The starting design is a nanobody modelled against the CARD domain-containing protein from Megalocytivirus, with its CDR2, CDR3 and a few neighbouring residues lying across a largely helical face of the target. Every structure and binding outcome here is a computational prediction, not a measurement.

Target sequence: MCSAFSDYESVLRALRMSFLTEFADRHTLMLLMDGLVDVRMLMPDMMVAIKCDTNIRNWARKLIDNACRQGNKVSKVFMILSRSLQPTCAVSVKYASMITQ

Starting nanobody: QVQLQESGGGLVQAGGSLRLSCVASGRTYIITGAVWFRQAPGKERKFVAAIYRGGTDYAESVKGRFTISRDNAKNTVHLQMNSLKPEDTAVYYCHSYIRGLRRFYWGKGTQVTVSS

This is the structural model for those sequences.
Amino acid sequence: MCSAFSDYESVLRALRMSFLTEFADRHTLMLLMDGLVDVRMLMPDMMVAIKCDTNIRNWARKLIDNACRQGNKVSKVFMILSRSLQPTCAVSVKYASMITQ
Amino acid sequence: QVQLQESGGGLVQAGGSLRLSCVASGRTYIITGAVWFRQAPGKERKFVAAIYRGGTDYAESVKGRFTISRDNAKNTVHLQMNSLKPEDTAVYYCHSYIRGLRRFYWGKGTQVTVSS
Repeated sequence: MCSAFSDYESVLRALRMSFLTEFADRHTLMLLMDGLVDVRMLMPDMMVAIKCDTNIRNWARKLIDNACRQGNKVSKVFMILSRSLQPTCAVSVKYASMITQ
Repeated sequence: QVQLQESGGGLVQAGGSLRLSCVASGRTYIITGAVWFRQAPGKERKFVAAIYRGGTDYAESVKGRFTISRDNAKNTVHLQMNSLKPEDTAVYYCHSYIRGLRRFYWGKGTQVTVSS
């Protein structure tokens, strides 16, 4: 069943590897974390724990996995924030196509 | 319509200084984290400096010459650029989170030209 609308968690999980490749940039991930904390979808203590890892790709892994674990609503917000940061990445392009349906 | 407004660009001689500012156009919109990028003609946009909850960061090429700061009272992010070089010539863009809108925005850019 190929439905893109309202199943943001499954879409985000499917795009995990694209996200890791496209968002594994320190400055972009710092901004994403600031946004997620602001909307209360990332706890400040978790942000601190993520930033202790010296491997930026692990920051990306932890962030997308945390969003998927929190369900469809958080996955949608994760995609919205990702799009506002990098509108041309796979996650952002997919989100844009989903909201035009 | 909300936009980030960059200002402070212009023409300056090598060795000179400029101070760029980034502010959100709007009543209560708050900039919380910001990154400055620059783009020289025919080149891709490159990171310059960032300020966020956990501190600041700088590109190697500007470290020690540029300082990013945030004026919370004026809700403005600044980029102080000292000891400017011709290689710093570019359009400088502010990319920032606007808290009231829960989104990240790009400014339109401000031209910095450093003559030798």

Numbering is sequential along each chain, not by an antibody scheme. In CDR3, binder Phe104 rests against target Leu31, Leu81, Ser84 and Leu85, while binder Tyr97 and Arg99 engage target Asp38. In CDR2, binder Tyr52 and Asp57 meet target Arg26, His27 and Met30, and binder Arg53 forms a salt bridge with target Asp34. Each step makes replacements in the template, meaning the best binder so far.

The predicted binding outcome for R102K+F104D, compared with the starting design, is a loss. Binder Arg102 originally touches target Val39 and Phe104 sits among the target's leucines, but the variant has no reliable placement. Burying a carboxylate among leucines is the likelier problem, though the two replacements aren't separated.

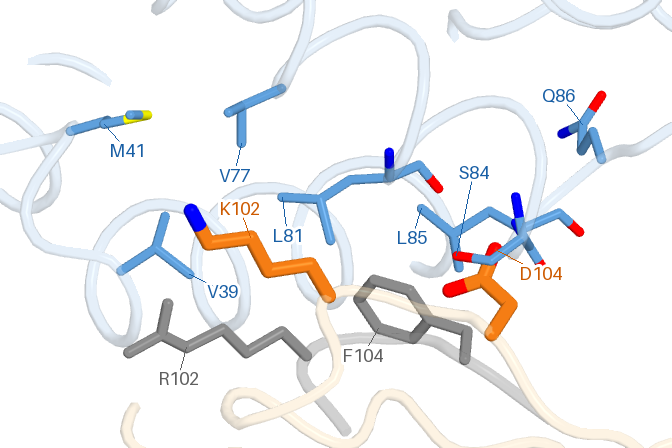
R102K+F104D laid onto the earlier pose near target Val39, Leu81, Ser84 and Leu85, with old side chains gray, new ones orange and target residues blue. Throughout, dashed lines are the polar contacts of just the one model drawn; the discussion ignores those that don't recur across predictions.

If F104W is introduced, the predicted verdict for binding is impairment. The phenyl ring's contacts with target Leu31, Leu81 and Leu85 give way to an uncertain pose. Tryptophan is also aromatic and hydrophobic, so its wider double ring may simply be the wrong shape.

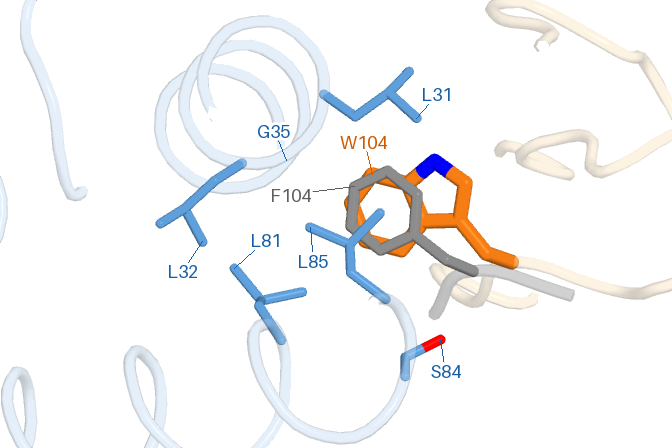
F104W beside target Leu31, Leu81, Ser84 and Leu85.

Engineered into the template, Y52Q+D57Y is expected to loosen binding. Binder Tyr52 hydrogen-bonds to target Arg26 and leans on Met30, while binder Asp57 pairs with that arginine and bonds to target His27. The variant doesn't dock convincingly. It gives up both a ring and a complementary charge, and either could matter.

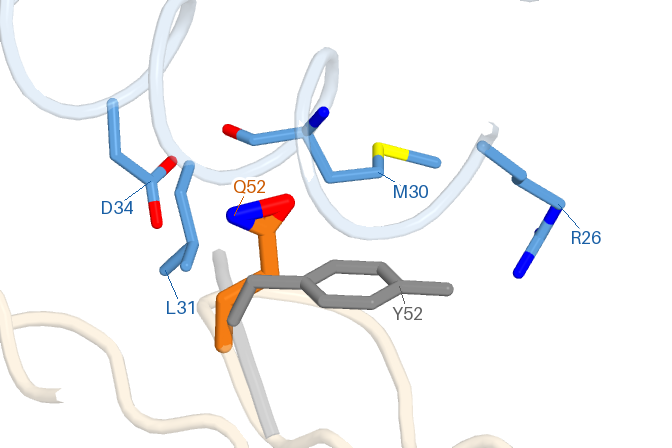
Y52Q, from Y52Q+D57Y, laid onto the earlier pose near target Arg26, Met30 and Leu31.

For R103I, the predicted outcome is a wash. Binder Arg103 only grazes target Ser84, and isoleucine settles against it more closely, while binder Arg53 loses touch with target Met47. A greasy side chain probably has little to gain from a small polar partner, and the template keeps its arginine.

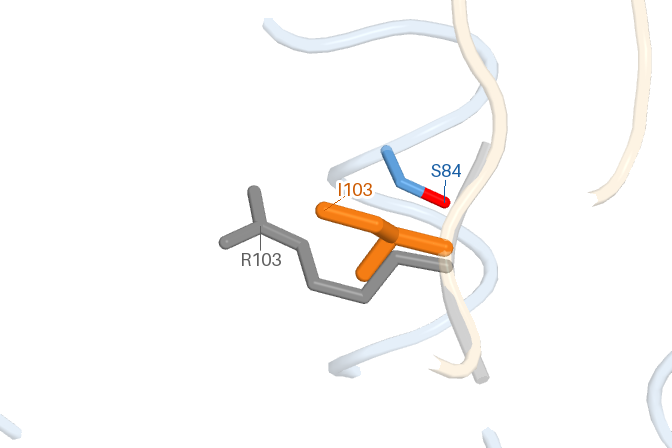
R103I next to target Ser84.

With F104L, the computed verdict is impairment. Leucine keeps the hydrophobic character of binder Phe104, yet no dependable pose emerges. I infer that the patch around target Leu31, Leu81 and Leu85 needs the reach and flat face of a six-membered ring.

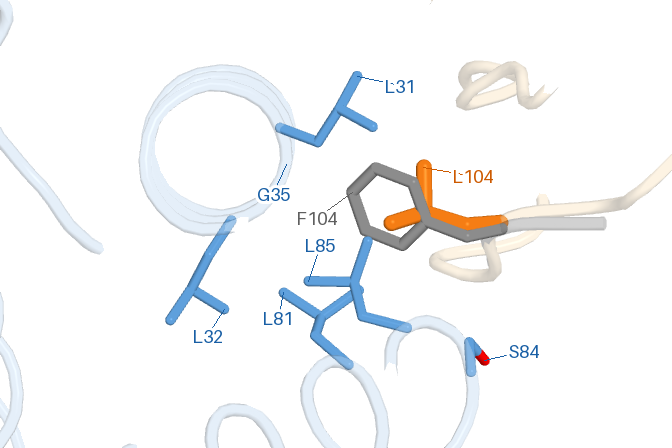
F104L among target Leu31, Leu81, Ser84 and Leu85.

Putting G33Y into the template loosens predicted binding. Binder Gly33, in CDR1, lies just within reach of target Leu31 and Asp34, and with tyrosine there the complex can't be placed with confidence. The gap is probably too tight for a ring.

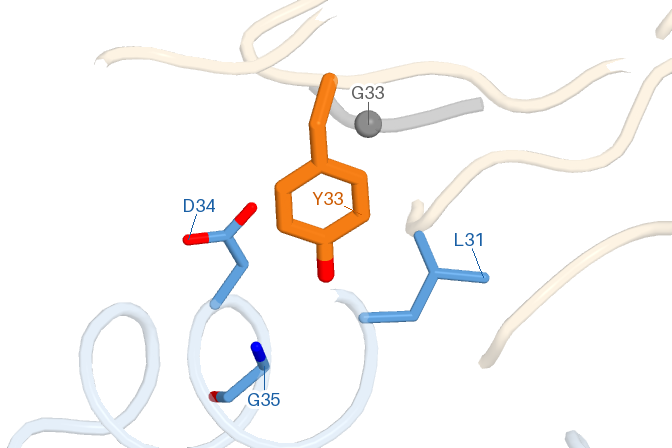
G33Y near target Leu31, Asp34 and Gly35.

The predicted outcome for G33S is a gain. Where glycine hardly makes contact, serine nestles against target Asp34 and hydrogen-bonds to it. Binder Tyr52 also picks up target Leu31, although binder Arg53 lets go of target Met47. A small hydroxyl seems well suited to a narrow space beside a carboxylate, and this variant becomes the template.

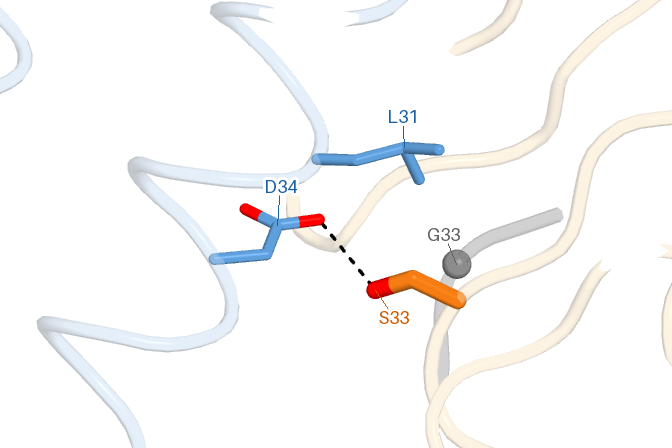
G33S with target Leu31 and Asp34.

If R102A is introduced, the predicted verdict is a large improvement. Binder Arg102 lies against target Val39, whereas alanine only brushes Val39, Val77, Ile80 and Leu81. Nearby, binder Tyr97 reaches target Leu81 and the backbone of binder Gly100 bonds to target Asp38, while binder Arg99 loses its salt bridge to that aspartate. Removing a long, charged side chain from a hydrophobic spot plausibly lets CDR3 settle better. The template now carries G33S+R102A.

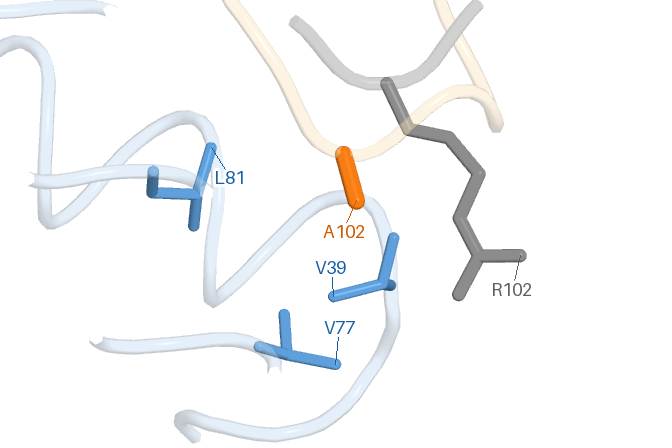
R102A facing target Val39, Val77 and Leu81.

Engineered into this template, Y97W+G100T is predicted to loosen binding sharply. Tryptophan keeps the tyrosine's contacts with target Gly35, Asp38 and Leu81, hydrogen bond included, and adds Val39. However, threonine loses the glycine's backbone bond to target Asp38, and binder Phe104 slips off target Leu81. Crowding by the larger ring or lost loop flexibility could be responsible, but this pair can't tell us which.

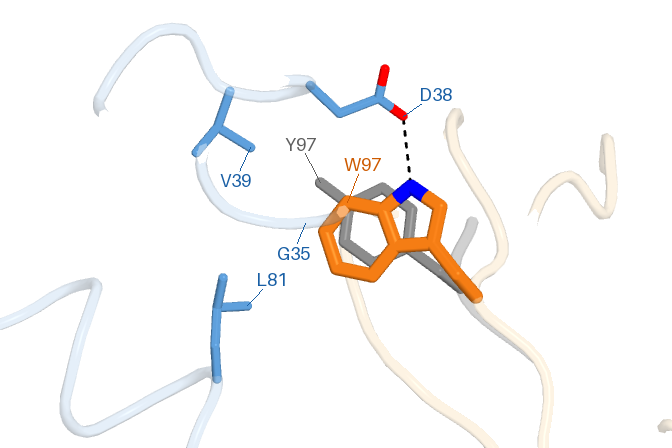
Y97W, from Y97W+G100T, with target Gly35, Asp38, Val39 and Leu81.

For Y52F, the computed outcome is a loss. Binder Tyr52 now rests on target His27, Met30 and Leu31, and phenylalanine keeps only the first two. Binder Ser33 and Arg53 also fit less closely against target Asp34. In this template, removing the hydroxyl appears to shift the ring and its neighbours unfavourably.

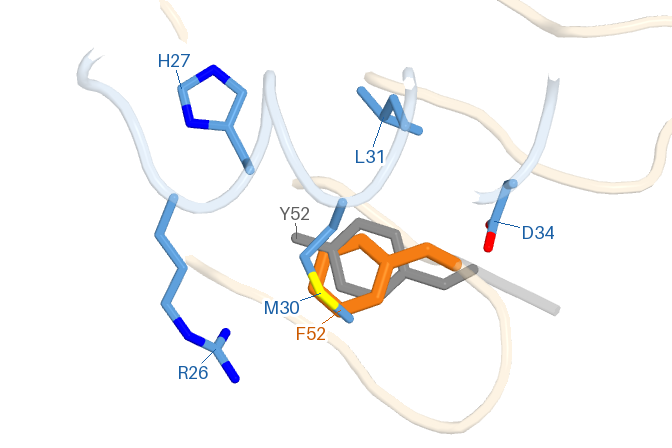
Y52F beside target His27, Met30, Leu31 and Asp34.

With T28N, the predicted verdict is no change. Neither threonine nor asparagine at this CDR1 position makes lasting contact with the target, so swapping one small polar residue for another has little to act on. The template stays as it is.

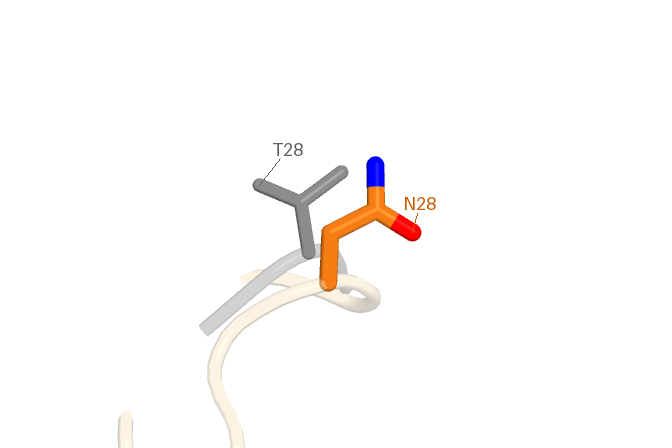
T28N, with no target residue close enough to be drawn.

Introducing S33V is expected to loosen binding severely. Valine cannot make the hydrogen bond that binder Ser33 offers target Asp34, and the pose becomes uncertain. As with tyrosine here, extra bulk is a likely problem, this time as a branched, nonpolar group beside a charge.

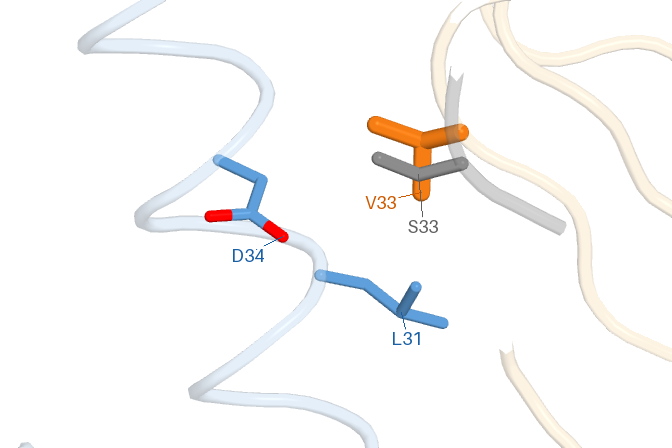
S33V near target Leu31 and Asp34.

The predicted outcome for T32D+A102R is a heavy loss. Binder Thr32 has no regular partner, but aspartate there brings negative charge close to target Asp38. Arginine at binder position 102 returns to target Val39, undoing an earlier gain. Both replacements look unfavourable, though their shares are unknown. Binder Arg99 regains its salt bridge to target Asp38, which evidently doesn't rescue the design.

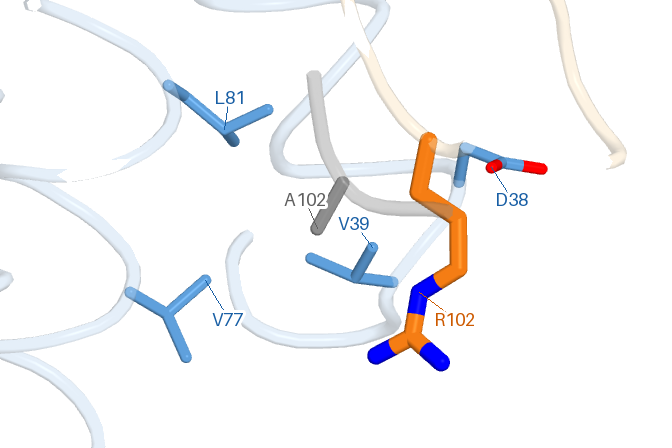
A102R, from T32D+A102R, near target Asp38, Val39, Val77 and Leu81.

If Y52L is introduced, the modelled verdict is impairment. Leucine retains the tyrosine's contacts with target Met30 and Leu31 but misses His27. Elsewhere, binder His95 loses a hydrogen bond to the backbone of target Ser84, and binder Tyr97 leaves target Leu81. A shorter aliphatic side chain seems less able than a ring to span this part of the helix.

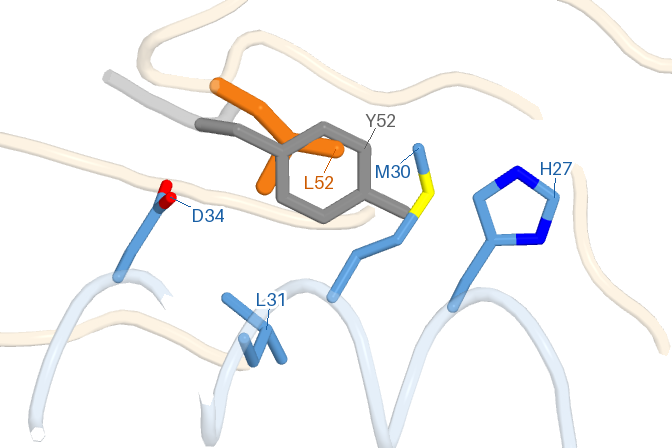
Y52L with target His27, Met30 and Leu31.

Engineered into the template, A34T+G54S tightens predicted binding. Binder position 34 only skims target Leu31, whether alanine or threonine. Binder Gly54 has no steady partner, but serine there hydrogen-bonds to target Lys51. Binder Arg99 recovers its salt bridge to target Asp38 and binder Arg103 closes on target Ser84, while the backbone bond from binder Gly100 disappears. The lysine contact is the most visible explanation, though it isn't isolated, and both replacements join the template.

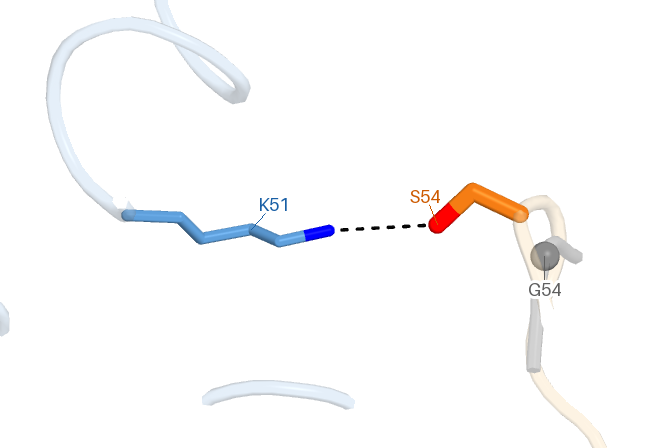
G54S, from A34T+G54S, with target Lys51.

For Y52F+F104Y, the predicted outcome is a gain. Binder Tyr104 keeps the phenylalanine's contacts with target Leu31, Leu81, Ser84 and Leu85, and adds a hydrogen bond to the backbone of Leu31. Binder Phe52 gives up the tyrosine's current hydrogen bond to target His27 but lies against His27, Met30 and Leu31. Binder Asp57 bonds to that histidine and loses its salt bridge with target Arg26. Since Y52F alone fared worse in an earlier template, I suspect the new hydroxyl at 104 drives the gain, but F104Y is never tried alone. Both replacements are kept.

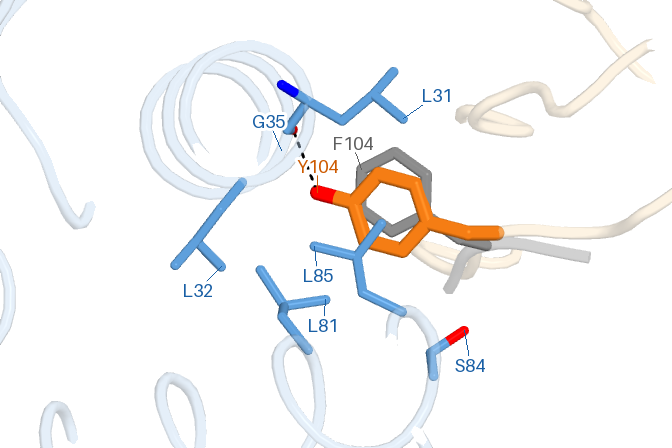
F104Y, from Y52F+F104Y, among target Leu31, Leu81, Ser84 and Leu85.

The best design overall is therefore G33S+A34T+Y52F+G54S+R102A+F104Y. Its modelled interface is confident, and it is predicted to bind far better than the starting nanobody.

Final nanobody: QVQLQESGGGLVQAGGSLRLSCVASGRTYIITSTVWFRQAPGKERKFVAAIFRSGTDYAESVKGRFTISRDNAKNTVHLQMNSLKPEDTAVYYCHSYIRGLARYYWGKGTQVTVSS

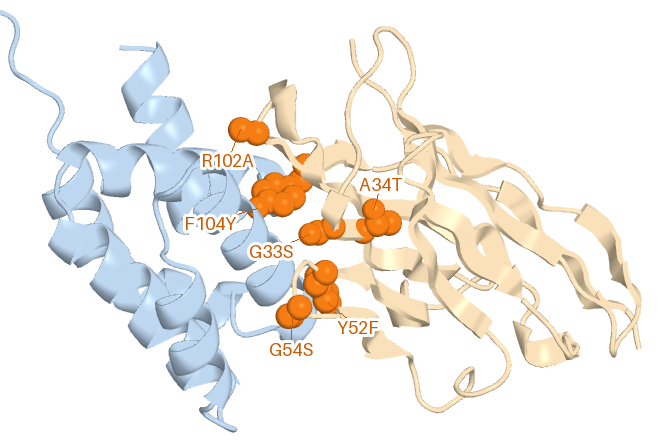
The final complex, with the target pale blue, the binder pale orange and side chains that differ from the start shown as orange spheres.

For this target, the predictions favour a hydrophobic centre around its Leu31, Leu81 and Leu85, covered by a six-membered aromatic ring at binder position 104. The best design uses tyrosine there, which also bonds to the target backbone. Leucine and tryptophan fare worse, as does the pair containing aspartate. A second ring, at binder position 52, should span target His27, Met30 and Leu31, with the choice between tyrosine and phenylalanine apparently depending on the rest of the design.

Around that centre, the predictions favour well-placed hydrogen bonds. Binder Ser33 and Arg53 serve target Asp34, binder Tyr97 serves target Asp38, binder Asp57 meets target His27, and binder Ser54 reaches target Lys51. Binder position 102, facing hydrophobic residues, does much better as alanine than as arginine. Avoid bulky or branched nonpolar side chains at binder position 33, and be wary of negative charge near target Asp38 or of changing binder Tyr97 and Gly100 together. A salt bridge from binder Arg99 is a poor guide, since it appears in both better and worse designs.